Scientist: The target is the toxin RelE3 from Gammaproteobacteria, and the binder is a nanobody. Both chains are numbered sequentially from their first residue.

Target: MATVVYSARALDHLEQAFAFLRRENPRAARESVVAIRSAATLLAAHPLAGRRLHGDIRELVISFGQTGYVALYRFVPARQEIRILAIRHQRELHYRP

Starting nanobody: QVQLVESGGGLVQAGGSLRLACIASGRTSDLYVMAWFRQAPGKEREFVAAILLRLGTTYYGESVKGRFTISRDNAKNTVYLQMNRLKPEDTAVYFCAARPSLRYPPDAGENYAFWGQGTQVTVSS

Backbone model:
């Protein structure tokens, strides 16, 4: 099984997303953590599960409740590693810096 | 507002194992990351391992990858470092660190807000 790690950018995106949810909908905040952990488990077992965008970059939708995130990631076969590169809310037009 | 106390250090022969514990107390609900760093005399502080407390993701320094395992007891505010196949080069003071933010790289020691006083690990040949 592959290991899943987050880039510094993805960690920043997660902190912003968690801070927003904690203020607006604490139940959704707890659900988002469960959903992200489940998505990580899925990618560890099935690194190519996400939709291919271009090259080795893939995208996975992570749903919880009536909302979700989109995770941009890369599988690095030599290291057996999934690198989450960015996280965005489904309604965002672009990934945040 | 957060206190970190390390335990489990000691003297061990090369090839042996030790398990360190770091117990957090105080306002621990704000913590996002806990980590281990180490420092040998005359050397720079080195990143050892980190765990994202809510997501469970782990990160390791290259020199310990495959030998050390960081874990968390979800029922307690305790993080562990299992150290296997120890080498004399692992001899150092091991510090527990914690921070209330996810947004920095886990190995960036300057961004950890809370630090323990350290526990000595000595690996003899």
């Amino acid at each position: 099984m592959a290991t899943v790690v987050y880039s510094a950018r993805a960690l920043d995106h997660l902190e912003q997303a968690f801070a927003f949810l904690r203020r607006e909908n604490p139940r959704a905040a707890r659900e988002s953590v469960v959903a992200i952990r489940s998505a990580a488990t899925l990618l560890a077992a099935h690194p190519l599960a996400g939709r291919r965008l271009h090259g080795d970059i893939r995208e996975l939708v992570i749903s919880f409740g009536q909302t979700g995130y989109v995770a941009l990631y890369r599988f690095v076969p030599a290291r057996q590693e999934i690198r989450i590169l960015a996280i965005r809310h489904q309604r965002e037009l672009h990934y945040r810096p | 507002q957060v206190q970190l106390v390390e335990s489990g250090g000691g003297l061990v022969q090369a090839g042996g194992s030790l398990r360190l514990a770091c117990i957090a107390s105080g306002r621990t609900s704000d913590l996002y990351v806990m980590a281990w760093f180490r420092q040998a005399p005359g050397k720079e502080r080195e990143f050892v391992a980190a765990i994202l407390l809510r997501l469970g993701t782990t990160y390791y320094g290259e020199s310990v990858k495959g030998r050390f395992t960081i874990s968390r007891d979800n029922a307690k505010n305790t993080v562990y470092l299992q150290m296997n196949r120890l080498k004399p080069e692992d001899t150092a003071v091991y510090f527990c660190a914690a921070r209330p933010s996810l947004r920095y790289p886990p190995d960036a020691g300057e961004n950890y807000a809370f630090w323990g006083q350290g526990t000595q690990v000595t690996v003899s040949s």

Every structure and every binding outcome we discuss is computed, not measured at the bench.

Trial 1 is Arg103Glu, in CDR3. How does it fare?

Colleague: It ranks far lower than the parent, so Arg103 stays. In the parent, Arg103 lies against the target's Asp12 and Glu15 and forms salt bridges with both, and its backbone hydrogen-bonds to Glu15. For the variant, the model finds no placement it can trust. The likely reason is charge: glutamate puts a negative group where the target is already negative.

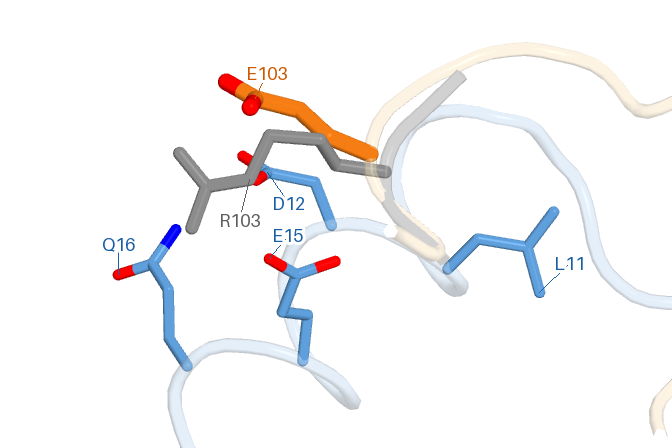
Arg103Glu, with the old side chain gray, the new one orange and target Leu11, Asp12, Glu15 and Gln16 blue; the variant is laid onto the earlier design's pose. Dashes in these pictures mark polar contacts in a single prediction; the text follows the consensus of the predictions, so the two can differ.

Scientist: Trial 2 moves to CDR2, with Gly56Ala. What changes?

Colleague: Almost nothing: its predicted affinity is about the same, and the parent is kept. Gly56 only grazes the target's Arg37, and so does Ala56. One extra methyl group at the margin of the contact probably adds too little to matter.

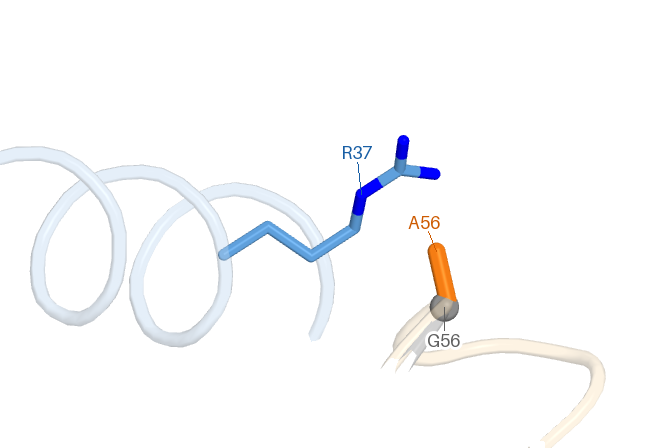
Gly56Ala in CDR2, near target Arg37.

Scientist: Trial 3 is Tyr32Arg, in CDR1. Does computed binding move?

Colleague: Computed binding goes up, so Arg32 is carried forward into the new parent. The contacts don't explain why. Tyr32 hydrogen-bonds to the target's Arg22, whereas Arg32 sits near that same arginine with a like charge, which should be unfavorable. The hydrogen bond from binder Ser101 to target Glu15 disappears as well. The gain is best taken as a prediction without a visible cause.

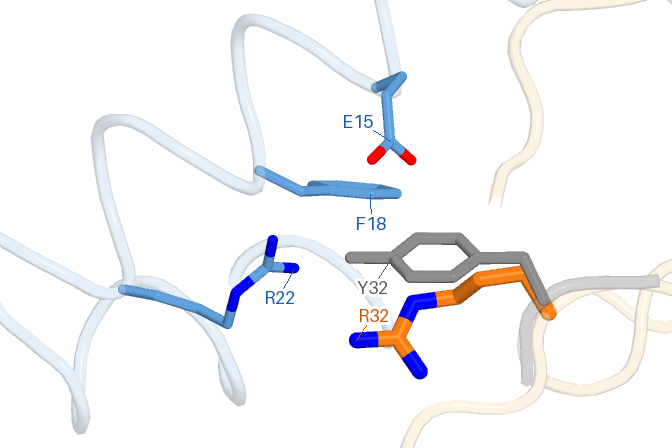
Tyr32Arg in CDR1, with target Glu15, Phe18 and Arg22.

Scientist: On that Arg32 parent, trial 4 is Tyr59Val, in CDR2. Where does it land?

Colleague: Far below the parent, so Tyr59 stays. The tyrosine rests on the target's Val5, and its side chain hydrogen-bonds to the backbone of Tyr6. With valine, no reliable pose emerges. Valine is greasy enough for Val5, but it has no aromatic ring, and that missing surface may be what costs the design.

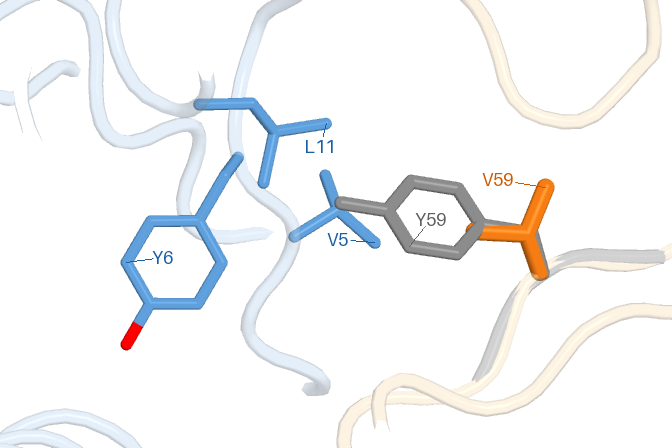
Tyr59Val laid onto the earlier design's pose, with target Val5, Tyr6 and Leu11.

Scientist: Trial 5 is Leu55Val, also in CDR2. Is so small a trim tolerated?

Colleague: It is predicted to bind much more weakly, and the parent is unchanged. Leu55 sits against the target's Tyr6 and Ile36, a greasy patch. Valine is just as nonpolar but shorter, so it perhaps fills that patch less well. The model has no trustworthy position for the variant, so its own contacts can't be read.

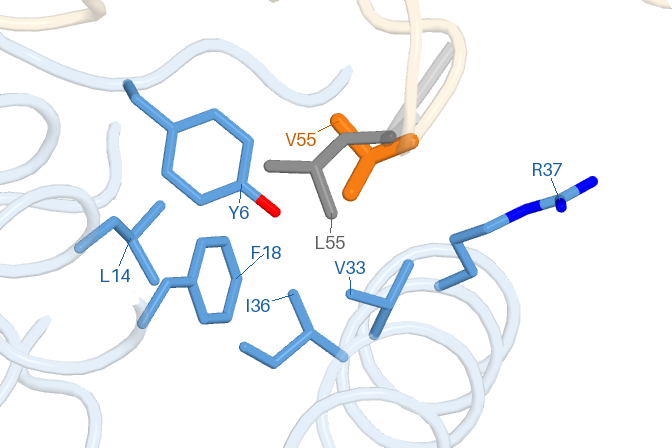
Leu55Val laid onto the earlier design's pose, with target Tyr6, Leu14, Phe18, Val33, Ile36 and Arg37.

Scientist: Trial 6 goes to CDR3 with Ser101Lys. Does a positive charge make a difference there?

Colleague: No real difference: the two designs rank about level, and Ser101 is retained. In the current parent, Ser101 makes only slight contact with the target's Glu15, and Lys101 does no more. Opposite charges could attract here, but no salt bridge appears in the model, which may be why nothing is gained.

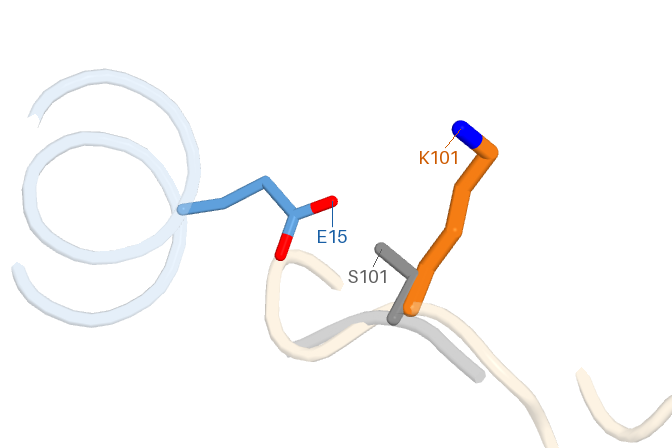
Ser101Lys in CDR3, near target Glu15.

Scientist: Trial 7 returns to position 59 with Tyr59Ile. How does isoleucine do?

Colleague: Predicted affinity is far lower, and the parent keeps its tyrosine. Isoleucine is bulkier than valine, yet again there is no dependable pose. It could still cover the target's Val5, but it lacks the ring, and it cannot make the side-chain hydrogen bond to the backbone of Tyr6. Extra aliphatic bulk evidently doesn't replace tyrosine here.

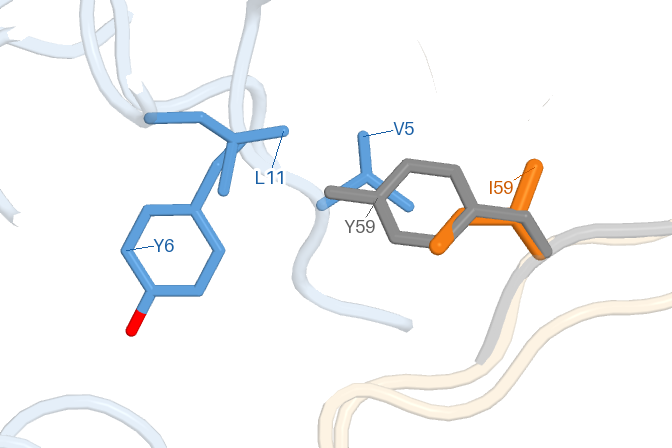
Tyr59Ile laid onto the earlier design's pose, with target Val5, Tyr6 and Leu11.

Scientist: Trial 8 is Tyr59Ser, which keeps a hydroxyl. Is that enough?

Colleague: It is not; this one ranks far lower too, and Tyr59 remains. Serine is polar but small, and it gives up the ring that covers the target's Val5. The pose is again unreliable. Taken with valine and isoleucine, this suggests that neither grease alone nor a hydroxyl alone will do.

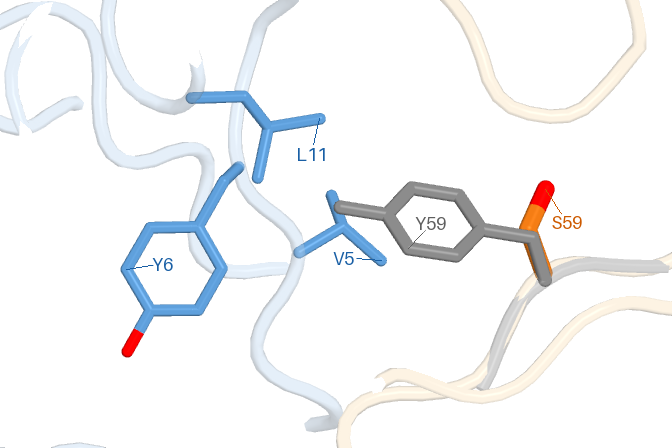
Tyr59Ser laid onto the earlier design's pose, with target Val5, Tyr6 and Leu11.

Scientist: Trial 9 is Pro106Gly, in CDR3. What happens?

Colleague: Computed binding drops sharply, so the parent stands. Pro106 lies against the target's Leu11, and the model cannot place the glycine variant with confidence. Glycine removes the side chain and also frees a backbone that proline holds stiff. Losing that stiffness is a plausible cause.

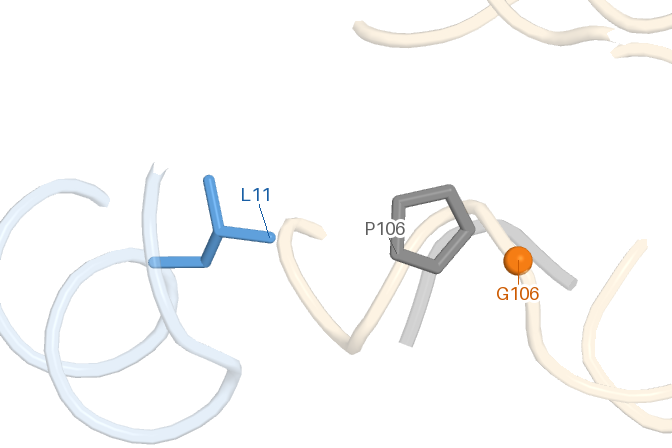
Pro106Gly laid onto the earlier design's pose, with target Leu11.

Scientist: Trial 10 is Leu52Ala, in CDR2. Does it matter?

Colleague: A great deal: the variant is predicted to bind far worse, and Leu52 is kept. That is more than the contacts would suggest, since Leu52 only lightly touches the target's Tyr6 and Leu11. Alanine is still nonpolar but much smaller, so lost bulk may contribute. With no firm pose for the variant, the size of the drop stays partly unexplained.

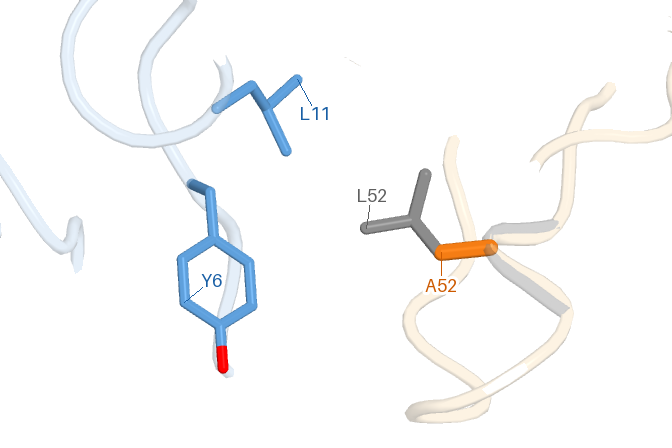
Leu52Ala laid onto the earlier design's pose, with target Tyr6 and Leu11.

Scientist: Trial 11 is Gly56Glu, placing a negative charge in CDR2. Does the ranking shift?

Colleague: It holds about level, and the parent keeps Gly56. Glycine has no steady contact with the target, whereas Glu56 forms a salt bridge with the target's Arg37. Binder Arg72 also no longer sits near Arg37 with its like charge. On the other side, binder Leu102 loses its contact with target Glu15. That loss may offset the gain, though the contacts can't settle it.

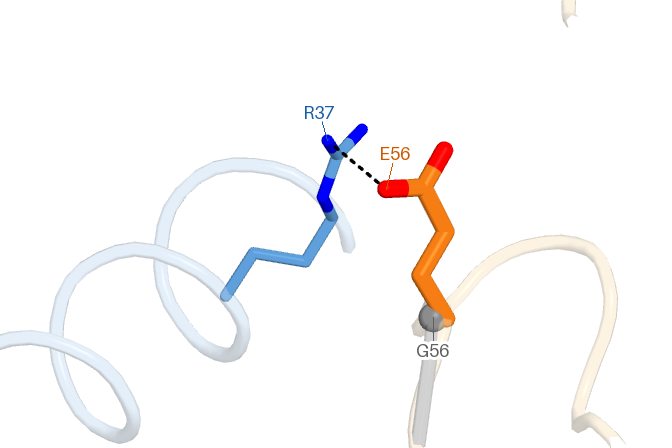
Gly56Glu in CDR2, with target Arg37.

Scientist: Trial 12 is Pro106Ile. Can a larger greasy residue serve at that position?

Colleague: Apparently not: it ranks far lower, and Pro106 stays. Isoleucine offers plenty of nonpolar surface for the target's Leu11, yet in the model it has no steady contact with the target at all. Like glycine, it lacks proline's stiffness, which fits both results at this position.

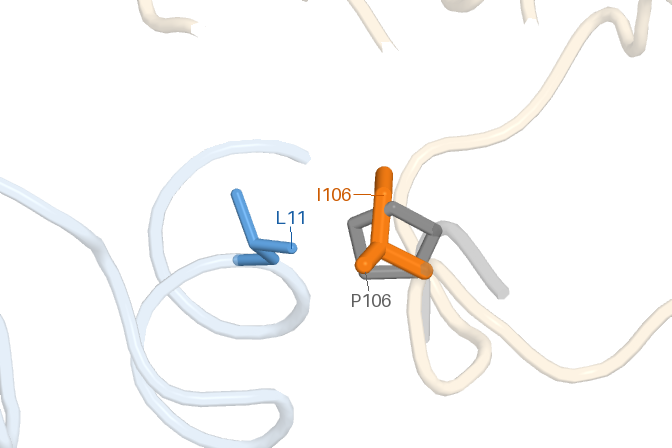
Pro106Ile in CDR3, with target Leu11.

Scientist: Trial 13 is Leu55Phe. What does a larger, aromatic side chain do?

Colleague: It is predicted to bind much more weakly, so Leu55 is retained. Leucine sits against the target's Tyr6 and Ile36; phenylalanine is bulkier and flatter, and no convincing pose results. Since the shorter valine also fails, the patch seems to be particular about size and shape, not just greasiness.

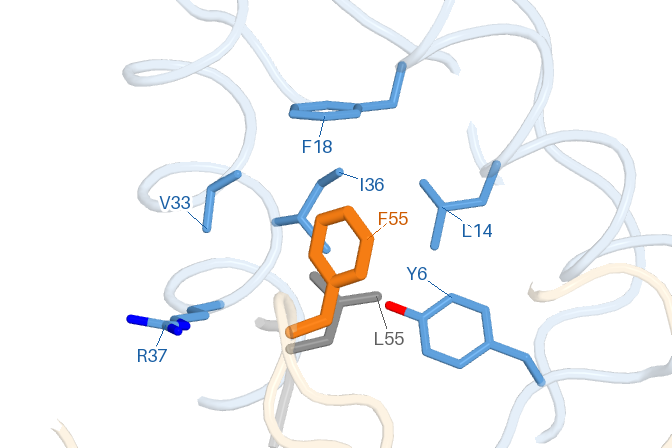
Leu55Phe in CDR2, with target Tyr6, Leu14, Phe18, Val33, Ile36 and Arg37.

Scientist: Trial 14 repeats Arg103Glu, now with Arg32 in the parent. Is the answer any different?

Colleague: The answer is the same: it ranks far lower, and Arg103 stays. In this parent, Arg103 contacts the target's Asp12 and forms a salt bridge with it. Glutamate would bring like charge to that spot, and the model again has no pose to trust. The changed CDR1 doesn't rescue it.

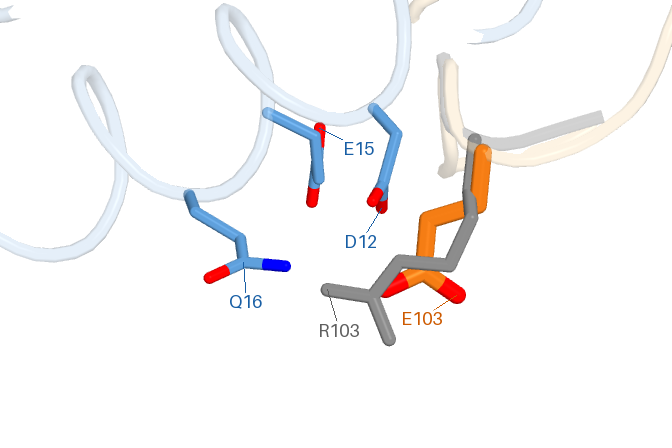
Arg103Glu laid onto the earlier design's pose, with target Asp12, Glu15 and Gln16.

Scientist: Trial 15 is Arg54Glu, a charge reversal in CDR2. Which way does it go?

Colleague: Up, and by a wide margin: predicted affinity is far higher, and Glu54 joins Arg32 in the new parent. Arg54 lies against the target's Phe18 with its charge uncomfortably near Arg22. Glu54 instead forms a salt bridge with Arg22, touches Val33, and hydrogen-bonds through its backbone to Arg37. Turning a repulsion into an attraction is the likeliest reason. Binder Leu102 does lose its contact with target Leu11, and binder Arg72 is no longer close to Arg37.

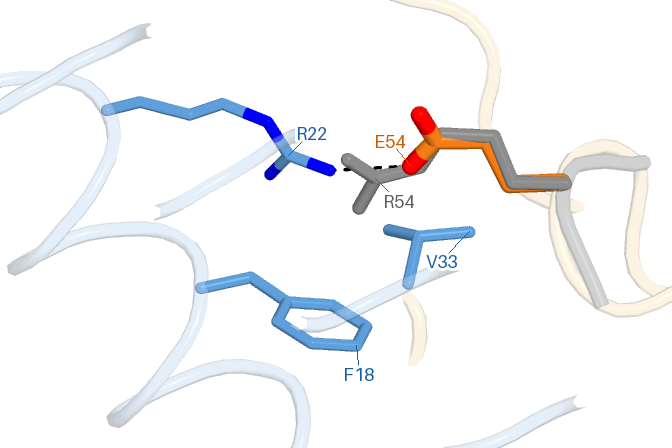
Arg54Glu in CDR2, with target Phe18, Arg22 and Val33.

Scientist: Trial 16 is Tyr104Gly, in CDR3. What does removing that side chain do?

Colleague: The variant ranks higher, so Gly104 is carried forward too. Tyr104 makes only slight contact with the target's Leu11, while Gly104 hydrogen-bonds through its backbone to Asp12. Binder Glu62 gains a salt bridge with target Arg79, though Arg103 loses its own with Asp12. Perhaps removing a bulky, little-used side chain lets the loop sit closer.

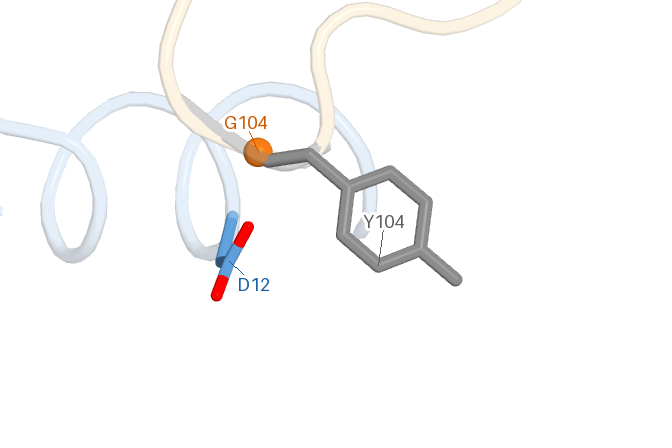
Tyr104Gly in CDR3, with target Asp12.

Scientist: Which design is best overall?

Colleague: The one carrying Tyr32Arg/Arg54Glu/Tyr104Gly, which ranks far higher than the starting nanobody and has a confidently predicted interface.

Best design: QVQLVESGGGLVQAGGSLRLACIASGRTSDLRVMAWFRQAPGKEREFVAAILLELGTTYYGESVKGRFTISRDNAKNTVYLQMNRLKPEDTAVYFCAARPSLRGPPDAGENYAFWGQGTQVTVSS

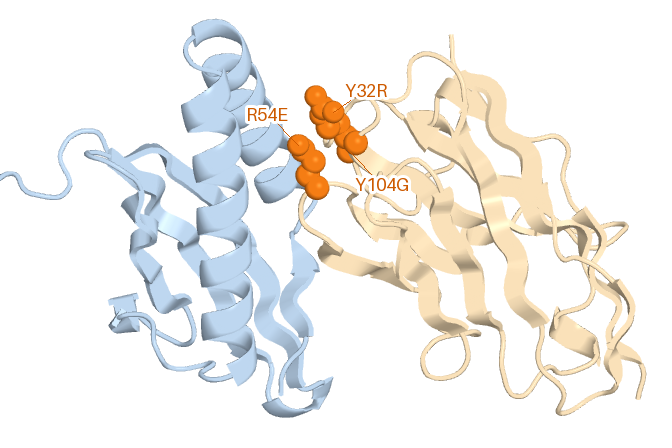
The whole final complex, with the target pale blue, the binder pale orange and the side chains that differ from the start as orange spheres.

Scientist: So what does this target want from a binder?

Colleague: The predictions favor a greasy CDR2 surface over the target's Tyr6, Leu11 and Ile36. Keep leucine at 55, where both valine and phenylalanine fail, and keep it at 52, where only alanine was tried. Position 59 wants tyrosine, with its ring and hydroxyl together.

Charge should oppose the target's. Glutamate at 54 suits Arg22, and position 103, beside Asp12 and Glu15, should not be negative. Arginine works there even though the final model no longer shows its salt bridge. A new salt bridge doesn't always pay, as Gly56Glu shows.

In CDR3, keep Pro106, since neither glycine nor isoleucine replaces it; glycine is favored over tyrosine at 104. Positions 56 and 101 tolerate the changes tried but offer no gain. Arginine at 32 is favored over tyrosine, but its closeness to Arg22 leaves that benefit unexplained, so I wouldn't make a general rule of it.